# Side-chain replacements in an antibody Fv against a tRNA-binding domain

A surface made mostly of charged and polar side chains poses a hard chemical problem, because a binder must replace the interactions those groups already have with water. This site, on the tRNA-binding domain of Enterococcus faecalis methionine--tRNA ligase, mixed lysines and arginines with acidic residues, amides and a few nonpolar groups, spread over strands and loops. All structures and binding effects described here were inferred by computation, not observed in experiments.

Target sequence: DFDKVELKVAEVIDCKKVKGADKLLQFRLDAGDENHRQILSGIAEFYPDPAALIGKKVVIVANLKPRKMRGQISQGMILSAESPEGKLQIVEAPKEMPNGAGIA

Starting antibody Fv: VH: EVQLVESGGGLVQPGGSLRLSCAASGFTFSEHDMHWVRQAPGKGLEWVSAIDEDGSETYYADSVKGRFTISRDNSKNTLYLQMNSLRAEDTAVYYCARMYVNEKRYRMFIDVWGQGTLVTVSS VL: DIQMTQSPSSLSASVGDRVTITCQASQDIMTFLNWYQQKPGKAPKLLIYDASKLQTGVPSRFSGSGSGTDFTFTISSLQPEDIATYYCQQDQIIPFTFGQGTKVEIK

Folding the sequences together gives this model.
């Protein structure tokens, strides 16, 4: 089961707060697929300026079954690291890594 | 073959109630979100309500919230729409629709519709 | 709510003509855009999902393109059986919303 998890590099194309859901950010991501992905993530309190994430390379779980979050389709999961103190940061990939690159 | 068959439509007075049913066959009903979409005579399509696969989440258009209740019985492969406090503007053909999950493309979308059942709200 | 505006509201074309219908969303919906065909007296039928992907069993004369706010649906060579009303629909955010429809007729 663990060997079936696919991690990919994705570029944040857009990121904004979800209206009516103060804790959710809506990400538009280029993960190297034909079309961009939409991913919802509950990390808004750690990123009060979501636009600052635009252009960053992040790591996603690319092969999750799509699911709904507050009425929107989420097409994956963005990896985050959380410190023992509860500080959270998105896991970033090198800027030069191409979108859709696999991670092992 | 995937089939959705609506029933329970009819003529009802304003303020009245009606319960629609949608019988599903040809697929694993409990693995799919389900939707109701309506179409007033001579008009376009209007989304009404959705329910997730196990019934734990329900969604409603503002025009019906508080009056309509979507539910499902996965043991009977049946979707329901309880319509209360009906108004003339609720007159429409009501369609049951399946939301399909394309895991290869990581997408969900309505792919199959029933034939519809007519609800007429009139004095 | 996301408003979907179709153009034109109706059109009349000859068999073999190229038919183009446009759909504009009131905000960026990426490629969360589907196209449905509804023949008179029938339920809608899915033709295109995810803006450009052809549903299984749908003839290749139907196609879709676009992303963001502007989308195009094309019938490359209109056939008699294509007489119908065509709807775009966004499925990015509930409530899902439809364009007002485009009625296509043969002249």
């Amino acid at each position: 089961d663990f060997d079936k998890v696919e991690l990919k590099v994705a570029e944040v194309i857009d990121c904004k707060k979800v209206k009516g859901a103060d804790k959710l950010l809506q990400f538009r991501l280029d993960a190297g697929d034909e079309n961009h992905r939409q991913i919802l993530s509950g990390i808004a309190e750690f990123y009060p300026d979501p636009a600052a994430l635009i252009g960053k390379k992040v790591v996603i779980v690319a092969n999750l079954k799509p699911r709904k979050m507050r009425g929107q389709i989420s097409q994956g999961m963005i990896l985050s690291a959380e410190s023992p103190e509860g500080k959270l940061q998105i896991v970033e990939a090198p800027k030069e890594m191409p979108n859709g690159a696999g991670i092992a | 073959e995937v089939q959705l068959v609506e029933s329970g439509g009819g003529l009802v007075q304003p303020g009245g109630s009606l319960r629609l049913s949608c019988a599903a066959s040809g697929f694993t009903f409990s693995e799919h979100d389900m939707h109701w979409v309506r179409q007033a005579p001579g008009k376009g399509l209007e989304w009404v309500s959705a329910i997730d696969e196990d019934g734990s989440e329900t969604y409603y258009a503002d025009s019906v919230k508080g009056r309509f209740t979507i539910s499902r019985d996965n043991s009977k492969n049946t979707l329901y729409l309880q319509m209360n406090s009906l108004r003339a503007e609720d007159t429409a053909v009501y369609y049951c629709a399946r939301m399909y999950v394309n895991e290869k493309r990581y997408r969900m979308f309505i792919d199959v519709w029933g034939q519809g059942t007519l609800v007429t709200v009139s004095s | 709510d996301i408003q979907m505006t179709q153009s034109p509201s109706s059109l009349s074309a000859s068999v073999g003509d190229r038919v183009t219908i446009t759909c504009q969303a009131s905000q960026d919906i990426m490629t969360f855009l589907n196209w449905y065909q509804q023949k008179p007296g029938k339920a809608p039928k899915l033709l295109i999902y995810d803006a450009s992907k052809l549903q299984t069993g749908v003839p290749s004369r139907f196609s879709g393109s676009g992303s963001g706010t502007d989308f195009t649906f094309t019938i490359s060579s209109l056939q008699p059986e294509d007489i119908a009303t065509y709807y775009c629909q966004q499925d990015q955010i509930i409530p899902f919303t439809f364009g007002q429809g485009t009625k296509v007729e043969i002249k």

Residues are numbered sequentially along each chain, not by an antibody scheme. Each trial was made from the best design so far and compared with it, beginning with the starting design.

## 1. Light-chain S52→R

Light-chain S52→R left predicted binding unchanged. The serine, in CDR-L2, had no steady contact with the target, whereas arginine reached far enough to form a salt bridge with target E34 and a hydrogen bond to target N35. Elsewhere, heavy-chain Y59 lost touch with target G71. Light-chain K53 already paired with target E34, so another cation may have added little. The replacement was not kept.

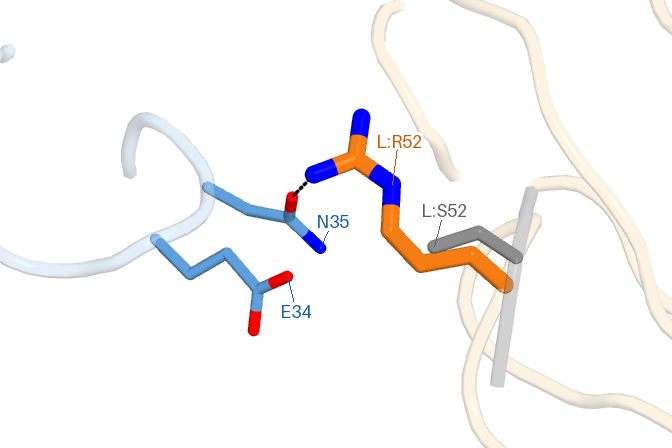
Light-chain S52→R beside target E34 and N35, with the old side chain gray, the new one orange and target residues blue. Each close-up shows one of several predicted models, with close polar atoms joined by dashes; only those that persist from model to model count as bonds in the text.

## 2. Heavy-chain Y59→W and light-chain T31→D

Together, heavy-chain Y59→W and light-chain T31→D underperformed in silico and were dropped. The tyrosine in CDR-H2 had rested on target G71, and the threonine in CDR-L1 on target N35. The variant could not be placed reliably, so its contacts were unknown. A bulkier ring might have fitted poorly, or a new carboxylate might have been repelled by target E34, but neither replacement could be singled out.

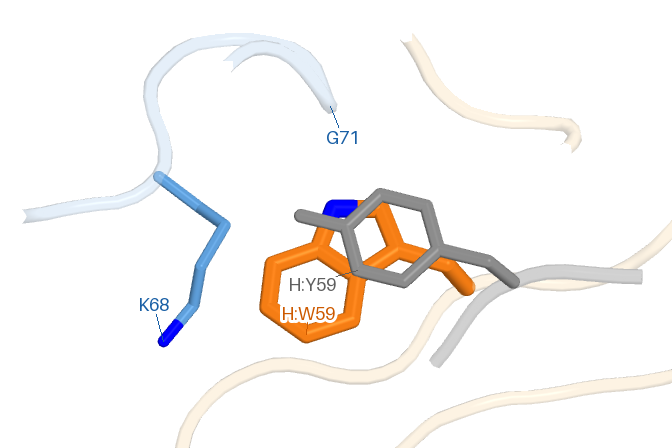
Heavy-chain Y59→W with target K68 and G71.

## 3. Light-chain F32→W

With light-chain F32→W, predicted binding was reduced. This CDR-L1 phenylalanine had lain against target Q38 and I73, both on strands. No dependable model of the new complex emerged. Tryptophan is also aromatic, but its larger, differently shaped ring may not have matched that surface. Phenylalanine stayed.

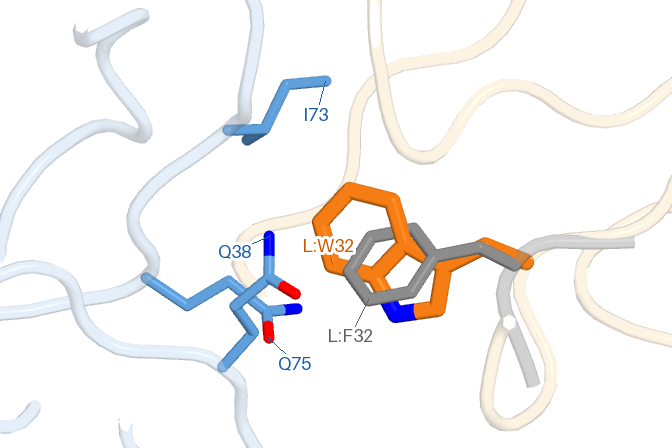
Light-chain F32→W with target Q38, I73 and Q75.

## 4. Light-chain K53→R

Light-chain K53→R was computed to be neutral. Lysine and arginine each made a salt bridge from CDR-L2 to target E34, suggesting that this loop glutamate accepted either kind of positive group. The contact between heavy-chain Y59 and target G71 disappeared without an evident cost. The starting design remained the best design so far.

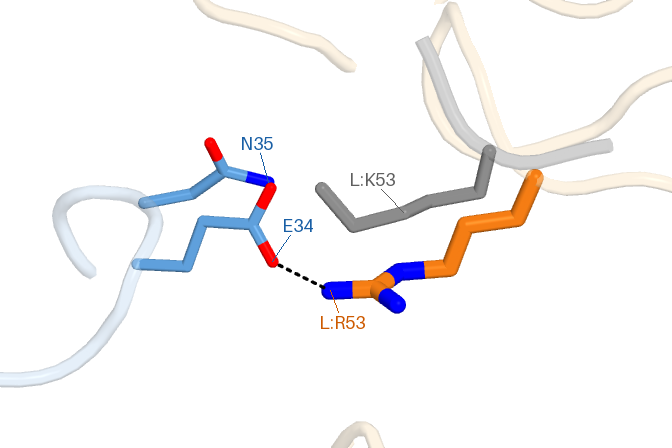
Light-chain K53→R with target E34 and N35.

## 5. Heavy-chain V101→I and light-chain T31→I

The pairing of heavy-chain V101→I with light-chain T31→I was computed to be unfavorable. The valine in CDR-H3 had touched target K65 and P66, and the threonine target N35. Both replacements added hydrocarbon, and the second also removed a hydroxyl from a polar neighborhood. The variant's placement was too uncertain to show whether either effect mattered, and neither replacement was kept.

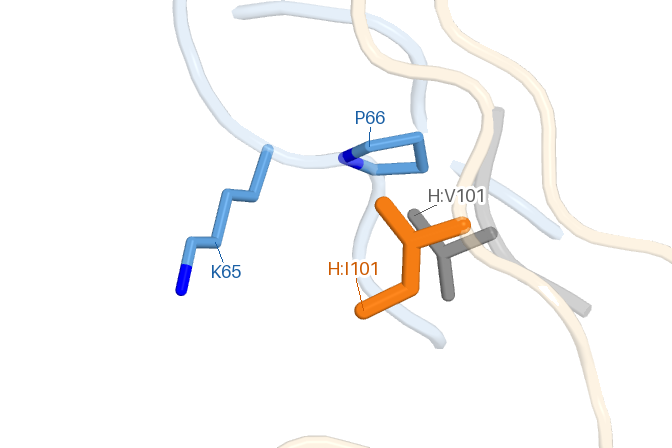
Heavy-chain V101→I with target K65 and P66.

## 6. Heavy-chain D33→N

Heavy-chain D33→N reduced predicted binding. The aspartate, in CDR-H1, had formed a salt bridge with target K68. Asparagine has nearly the same size and shape but no charge, so losing the attraction to the lysine was the likeliest cause, although no trustworthy pose was available to check this. Aspartate was retained.

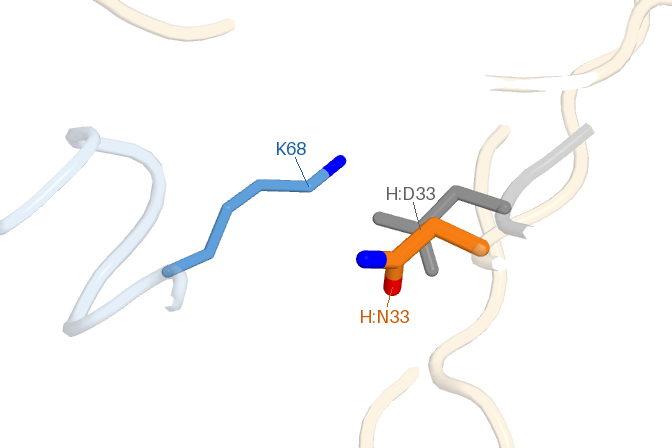
Heavy-chain D33→N with target K68.

## 7. Light-chain I93→T and I94→S

Predicted binding was unchanged by light-chain I93→T and I94→S in CDR-L3. Threonine kept the isoleucine's contact with target Q72 and added a hydrogen bond to the backbone of target G71. Serine gave up the packing against that glycine but preserved the backbone-to-backbone hydrogen bond, which needs no particular side chain. Heavy-chain R107 also gained a hydrogen bond to target Q75. Polar gains may have offset the lost packing, and the isoleucines stayed.

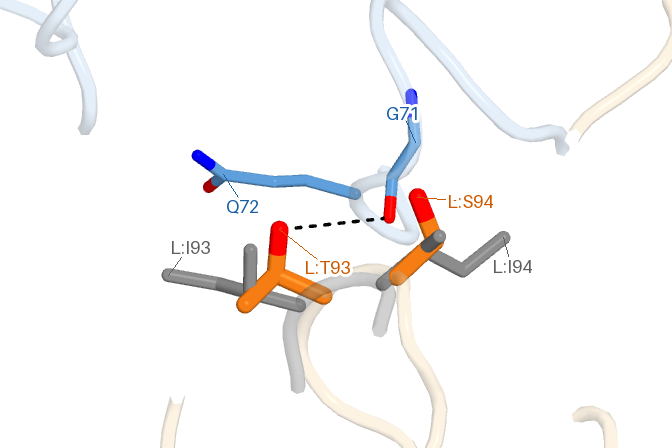
Light-chain I93→T and I94→S with target G71 and Q72.

## 8. Light-chain F32→L

Light-chain F32→L underperformed in silico and was discarded. Leucine offered a smaller, branched hydrocarbon where the flat ring had covered target Q38 and I73, and its contacts could not be modelled with confidence. Since tryptophan had also fallen short, the position appeared to depend on phenylalanine's particular size and shape, with hydrophobicity alone being insufficient.

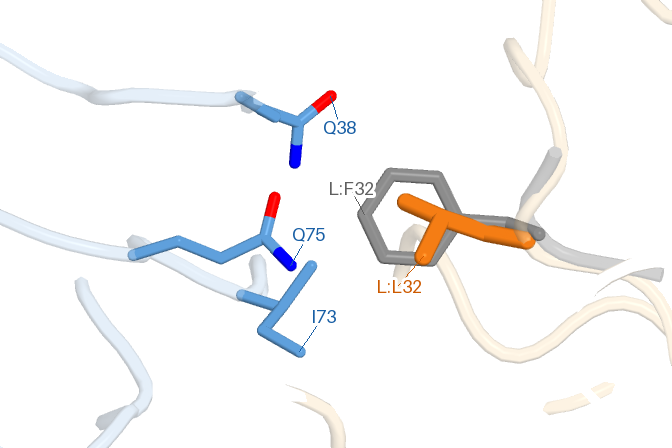
Light-chain F32→L with target Q38, I73 and Q75.

## 9. Heavy-chain M99→E

Heavy-chain M99→E improved predicted binding. The methionine at the base of CDR-H3 had made no lasting target contact. Glutamate, of similar length, formed a salt bridge with target K68, the lysine already engaged by heavy-chain D33. A hydrogen bond from heavy-chain R107 to target Q75 appeared too, but it had also appeared in trial 7 without benefit, making the new charge pair the more plausible cause. This became the best design so far.

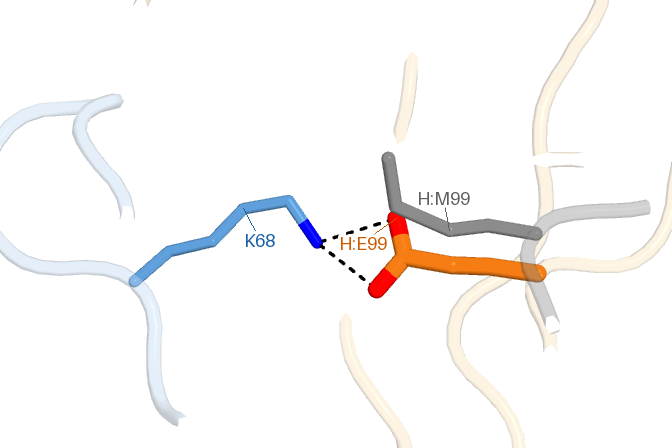
Heavy-chain M99→E with target K68.

## 10. Heavy-chain D33→E

After heavy-chain D33→E, predicted binding was essentially unchanged. The longer acid kept the salt bridge to target K68, and light-chain F96 came against that lysine. Heavy-chain R105 lost a salt bridge to target E34, and heavy-chain R107 its hydrogen bond to target Q75. Set beside the asparagine result, this suggested that charge mattered more than length here. The replacement was not carried forward.

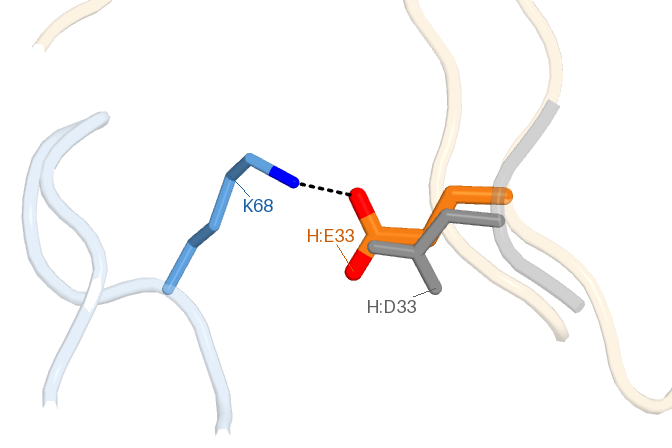
Heavy-chain D33→E with target K68.

## 11. Heavy-chain V101→I

On its own, heavy-chain V101→I was computed to be neutral and was not adopted. Isoleucine met target K65 and P66 just as valine had, while the hydrogen bond from heavy-chain R107 to target Q75 was lost. The extra carbon seemed to be tolerated. This cast suspicion on light-chain T31→I in trial 5, though that trial had used a different parent design.

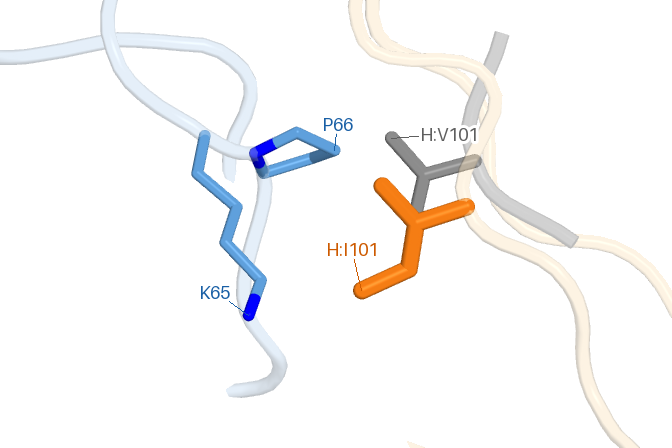
Heavy-chain V101→I with target K65 and P66.

## 12. Heavy-chain E99→L

Heavy-chain E99→L sharply reduced predicted binding. Leucine could not replace the glutamate's salt bridge with target K68, and the complex no longer settled into a credible pose. Both nonpolar residues tried here, methionine and leucine, did worse than glutamate, supporting the inference that the lysine needed a countercharge. Glutamate stayed.

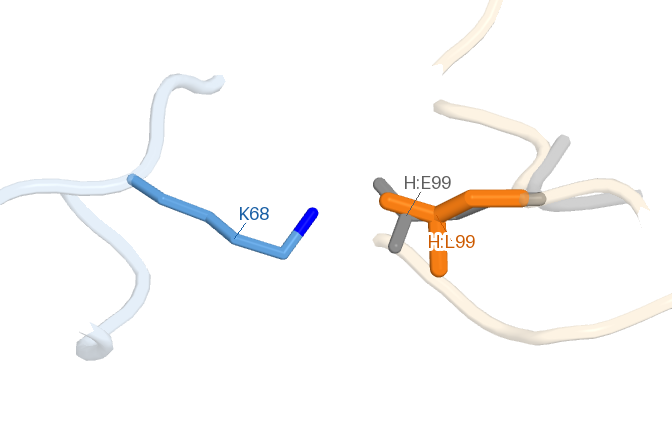
Heavy-chain E99→L with target K68, the variant laid onto the earlier design's pose.

## 13. Heavy-chain R105→T and Y106→R

Heavy-chain R105→T and Y106→R, both in CDR-H3, together outperformed the best design so far in silico. Threonine gave up the arginine's salt bridge with target E34 and only grazed target Q75. The tyrosine had lain across target R37, A62 and N63, hydrogen bonding to the backbone of A62. The incoming arginine instead leaned on target N63 and bonded to its backbone, while the main-chain hydrogen bond to target Q75 persisted.

Arginine is well suited to bonding with backbone carbonyls, but here it also sat near the like charge of target R37. The contacts did not clearly explain the gain, and neither replacement could be credited alone. Both were carried forward.

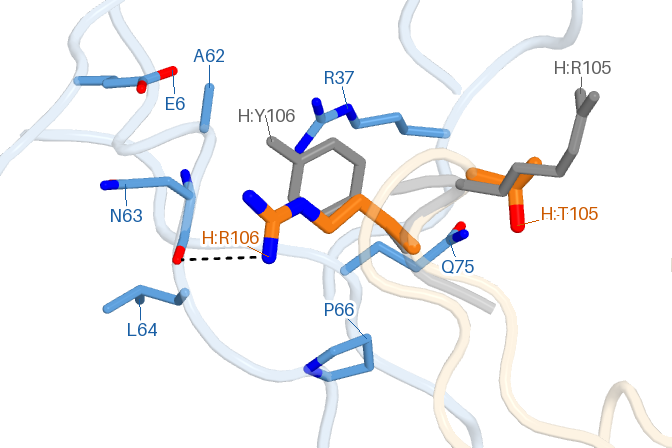
Heavy-chain R105→T and Y106→R with target residues including R37, A62, N63, L64, P66 and Q75.

## 14. Light-chain F32→W and I94→Q

Combining light-chain F32→W with I94→Q was computed to be strongly unfavorable. Tryptophan touched target Q38, I73 and Q75, as phenylalanine did in the parent. Glutamine kept the packing and backbone hydrogen bond at target G71 but lost the isoleucine's contact with target K68.

Heavy-chain M108 gained contact with that lysine, while heavy-chain E31 and V101 let go of target K65 and heavy-chain Y59 of target G71. A bulkier ring may have shifted the interface, consistent with trial 3, but the glutamine's share was unknown. Both were dropped.

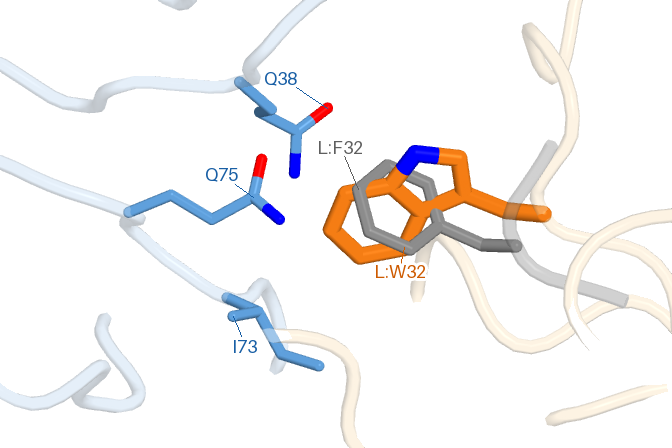
Light-chain F32→W with target Q38, I73 and Q75.

## 15. Heavy-chain N102→L

Heavy-chain N102→L was computed to be favorable and gave the new best design so far. Neither residue at this CDR-H3 position held a steady target contact, so direct interactions did not explain the result.

Elsewhere, heavy-chain D33 gained a salt bridge to target K65, heavy-chain E53 went from a salt bridge to simple packing with that lysine, and heavy-chain E31 lost its backbone hydrogen bond to it. Heavy-chain Y59 left target G71 and hydrogen bonded to the backbone of target K68. Leucine may have acted indirectly, by altering the loop's shape.

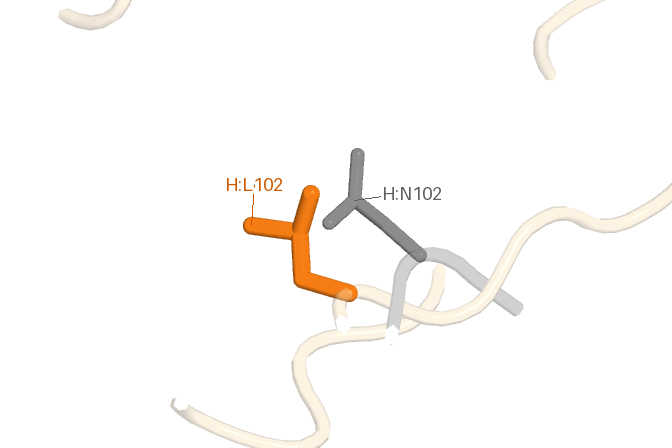
Heavy-chain N102→L, with no target residue close enough to be drawn.

## 16. Heavy-chain E99→M and T105→R

With heavy-chain E99→M and T105→R, both returns to starting residues, predicted binding was greatly reduced. Methionine only brushed target K68, where glutamate had made a salt bridge. Threonine had been resting on target D33, with a backbone hydrogen bond to target Q75, whereas arginine made only marginal contact with target E34 and Q75.

The interactions newly formed in trial 15 vanished, and heavy-chain R106 again approached the like-charged target R37. Trials 9 and 12 implicated the lost glutamate, though the arginine may have contributed. Neither replacement was kept.

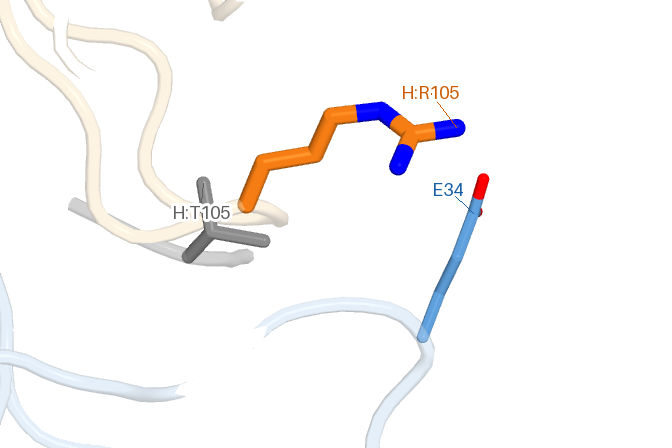
Heavy-chain T105→R with target E34, the old binder laid onto the new pose.

## 17. Light-chain D91→Y

Light-chain D91→Y underperformed by a wide margin in silico and was discarded. Aspartate and tyrosine alike barely reached target I73 from CDR-L3. Heavy-chain T105 lost its contacts with target D33 and Q75, while heavy-chain R107 gained hydrogen bonds to target Q75 and the backbone of target N35 and H36. The contacts at the replaced position did not explain the loss, but the large ring may have displaced the neighboring CDR-H3.

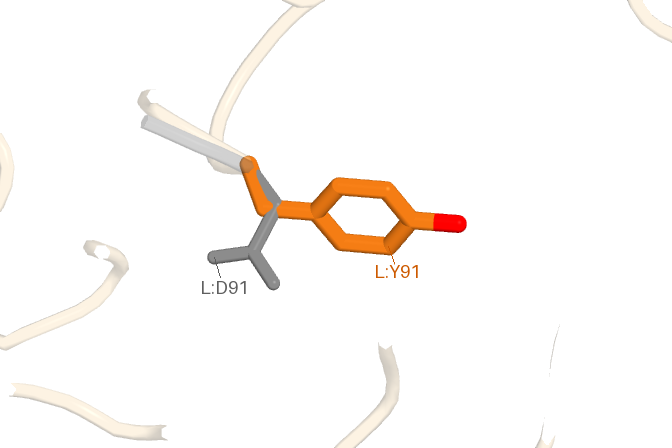
Light-chain D91→Y, with no target residue close enough to be drawn.

## The resulting design and the target's preferences

The best design overall came from trial 15 and carried heavy-chain M99→E, N102→L, R105→T and Y106→R, with the light chain unaltered. It far outperformed the starting design in silico, although its modelled interface was only moderately confident.

Final sequences: VH: EVQLVESGGGLVQPGGSLRLSCAASGFTFSEHDMHWVRQAPGKGLEWVSAIDEDGSETYYADSVKGRFTISRDNSKNTLYLQMNSLRAEDTAVYYCAREYVLEKTRRMFIDVWGQGTLVTVSS VL: DIQMTQSPSSLSASVGDRVTITCQASQDIMTFLNWYQQKPGKAPKLLIYDASKLQTGVPSRFSGSGSGTDFTFTISSLQPEDIATYYCQQDQIIPFTFGQGTKVEIK

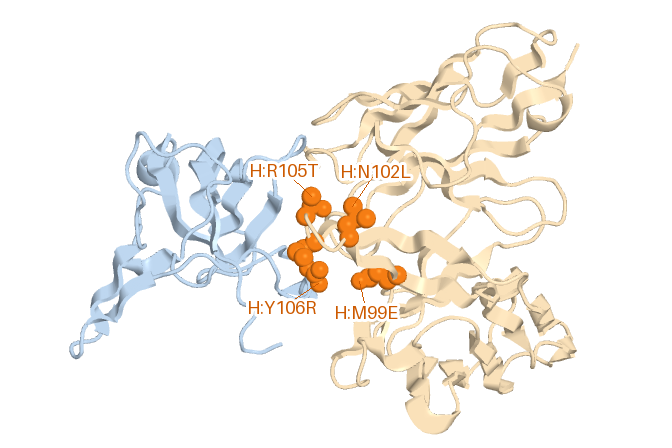
The whole final complex, with the target pale blue, the binder pale orange and side chains that differ from the start shown as orange spheres.

The predictions most clearly favored negative charge around target K68: glutamate at heavy-chain 99 and either acid at heavy-chain 33, where aspartate also reached target K65. They favored phenylalanine at light-chain 32 against target Q38 and I73. In CDR-H3, they preferred leucine at heavy-chain 102 and, as a pair, threonine at 105 and arginine at 106, the latter finally lying against target N63 and P66 and bonding to the backbone of target L64.

Other positions were more permissive in the models. Heavy-chain 101 accepted valine or isoleucine against target P66, light-chain 53 accepted either lysine or arginine opposite target E34, and light-chain 93 and 94 tolerated small polar residues with the backbone bond to target G71 intact. Light-chain M30 and Q92 and heavy-chain K104 and M108 also supported the interface but were never varied.

The predictions argued against neutralizing either acid facing target K68, making light-chain F32 larger or smaller, and putting a bulky ring at light-chain 91. Less certainly, they discouraged replacing light-chain T31, which was only ever changed alongside another residue.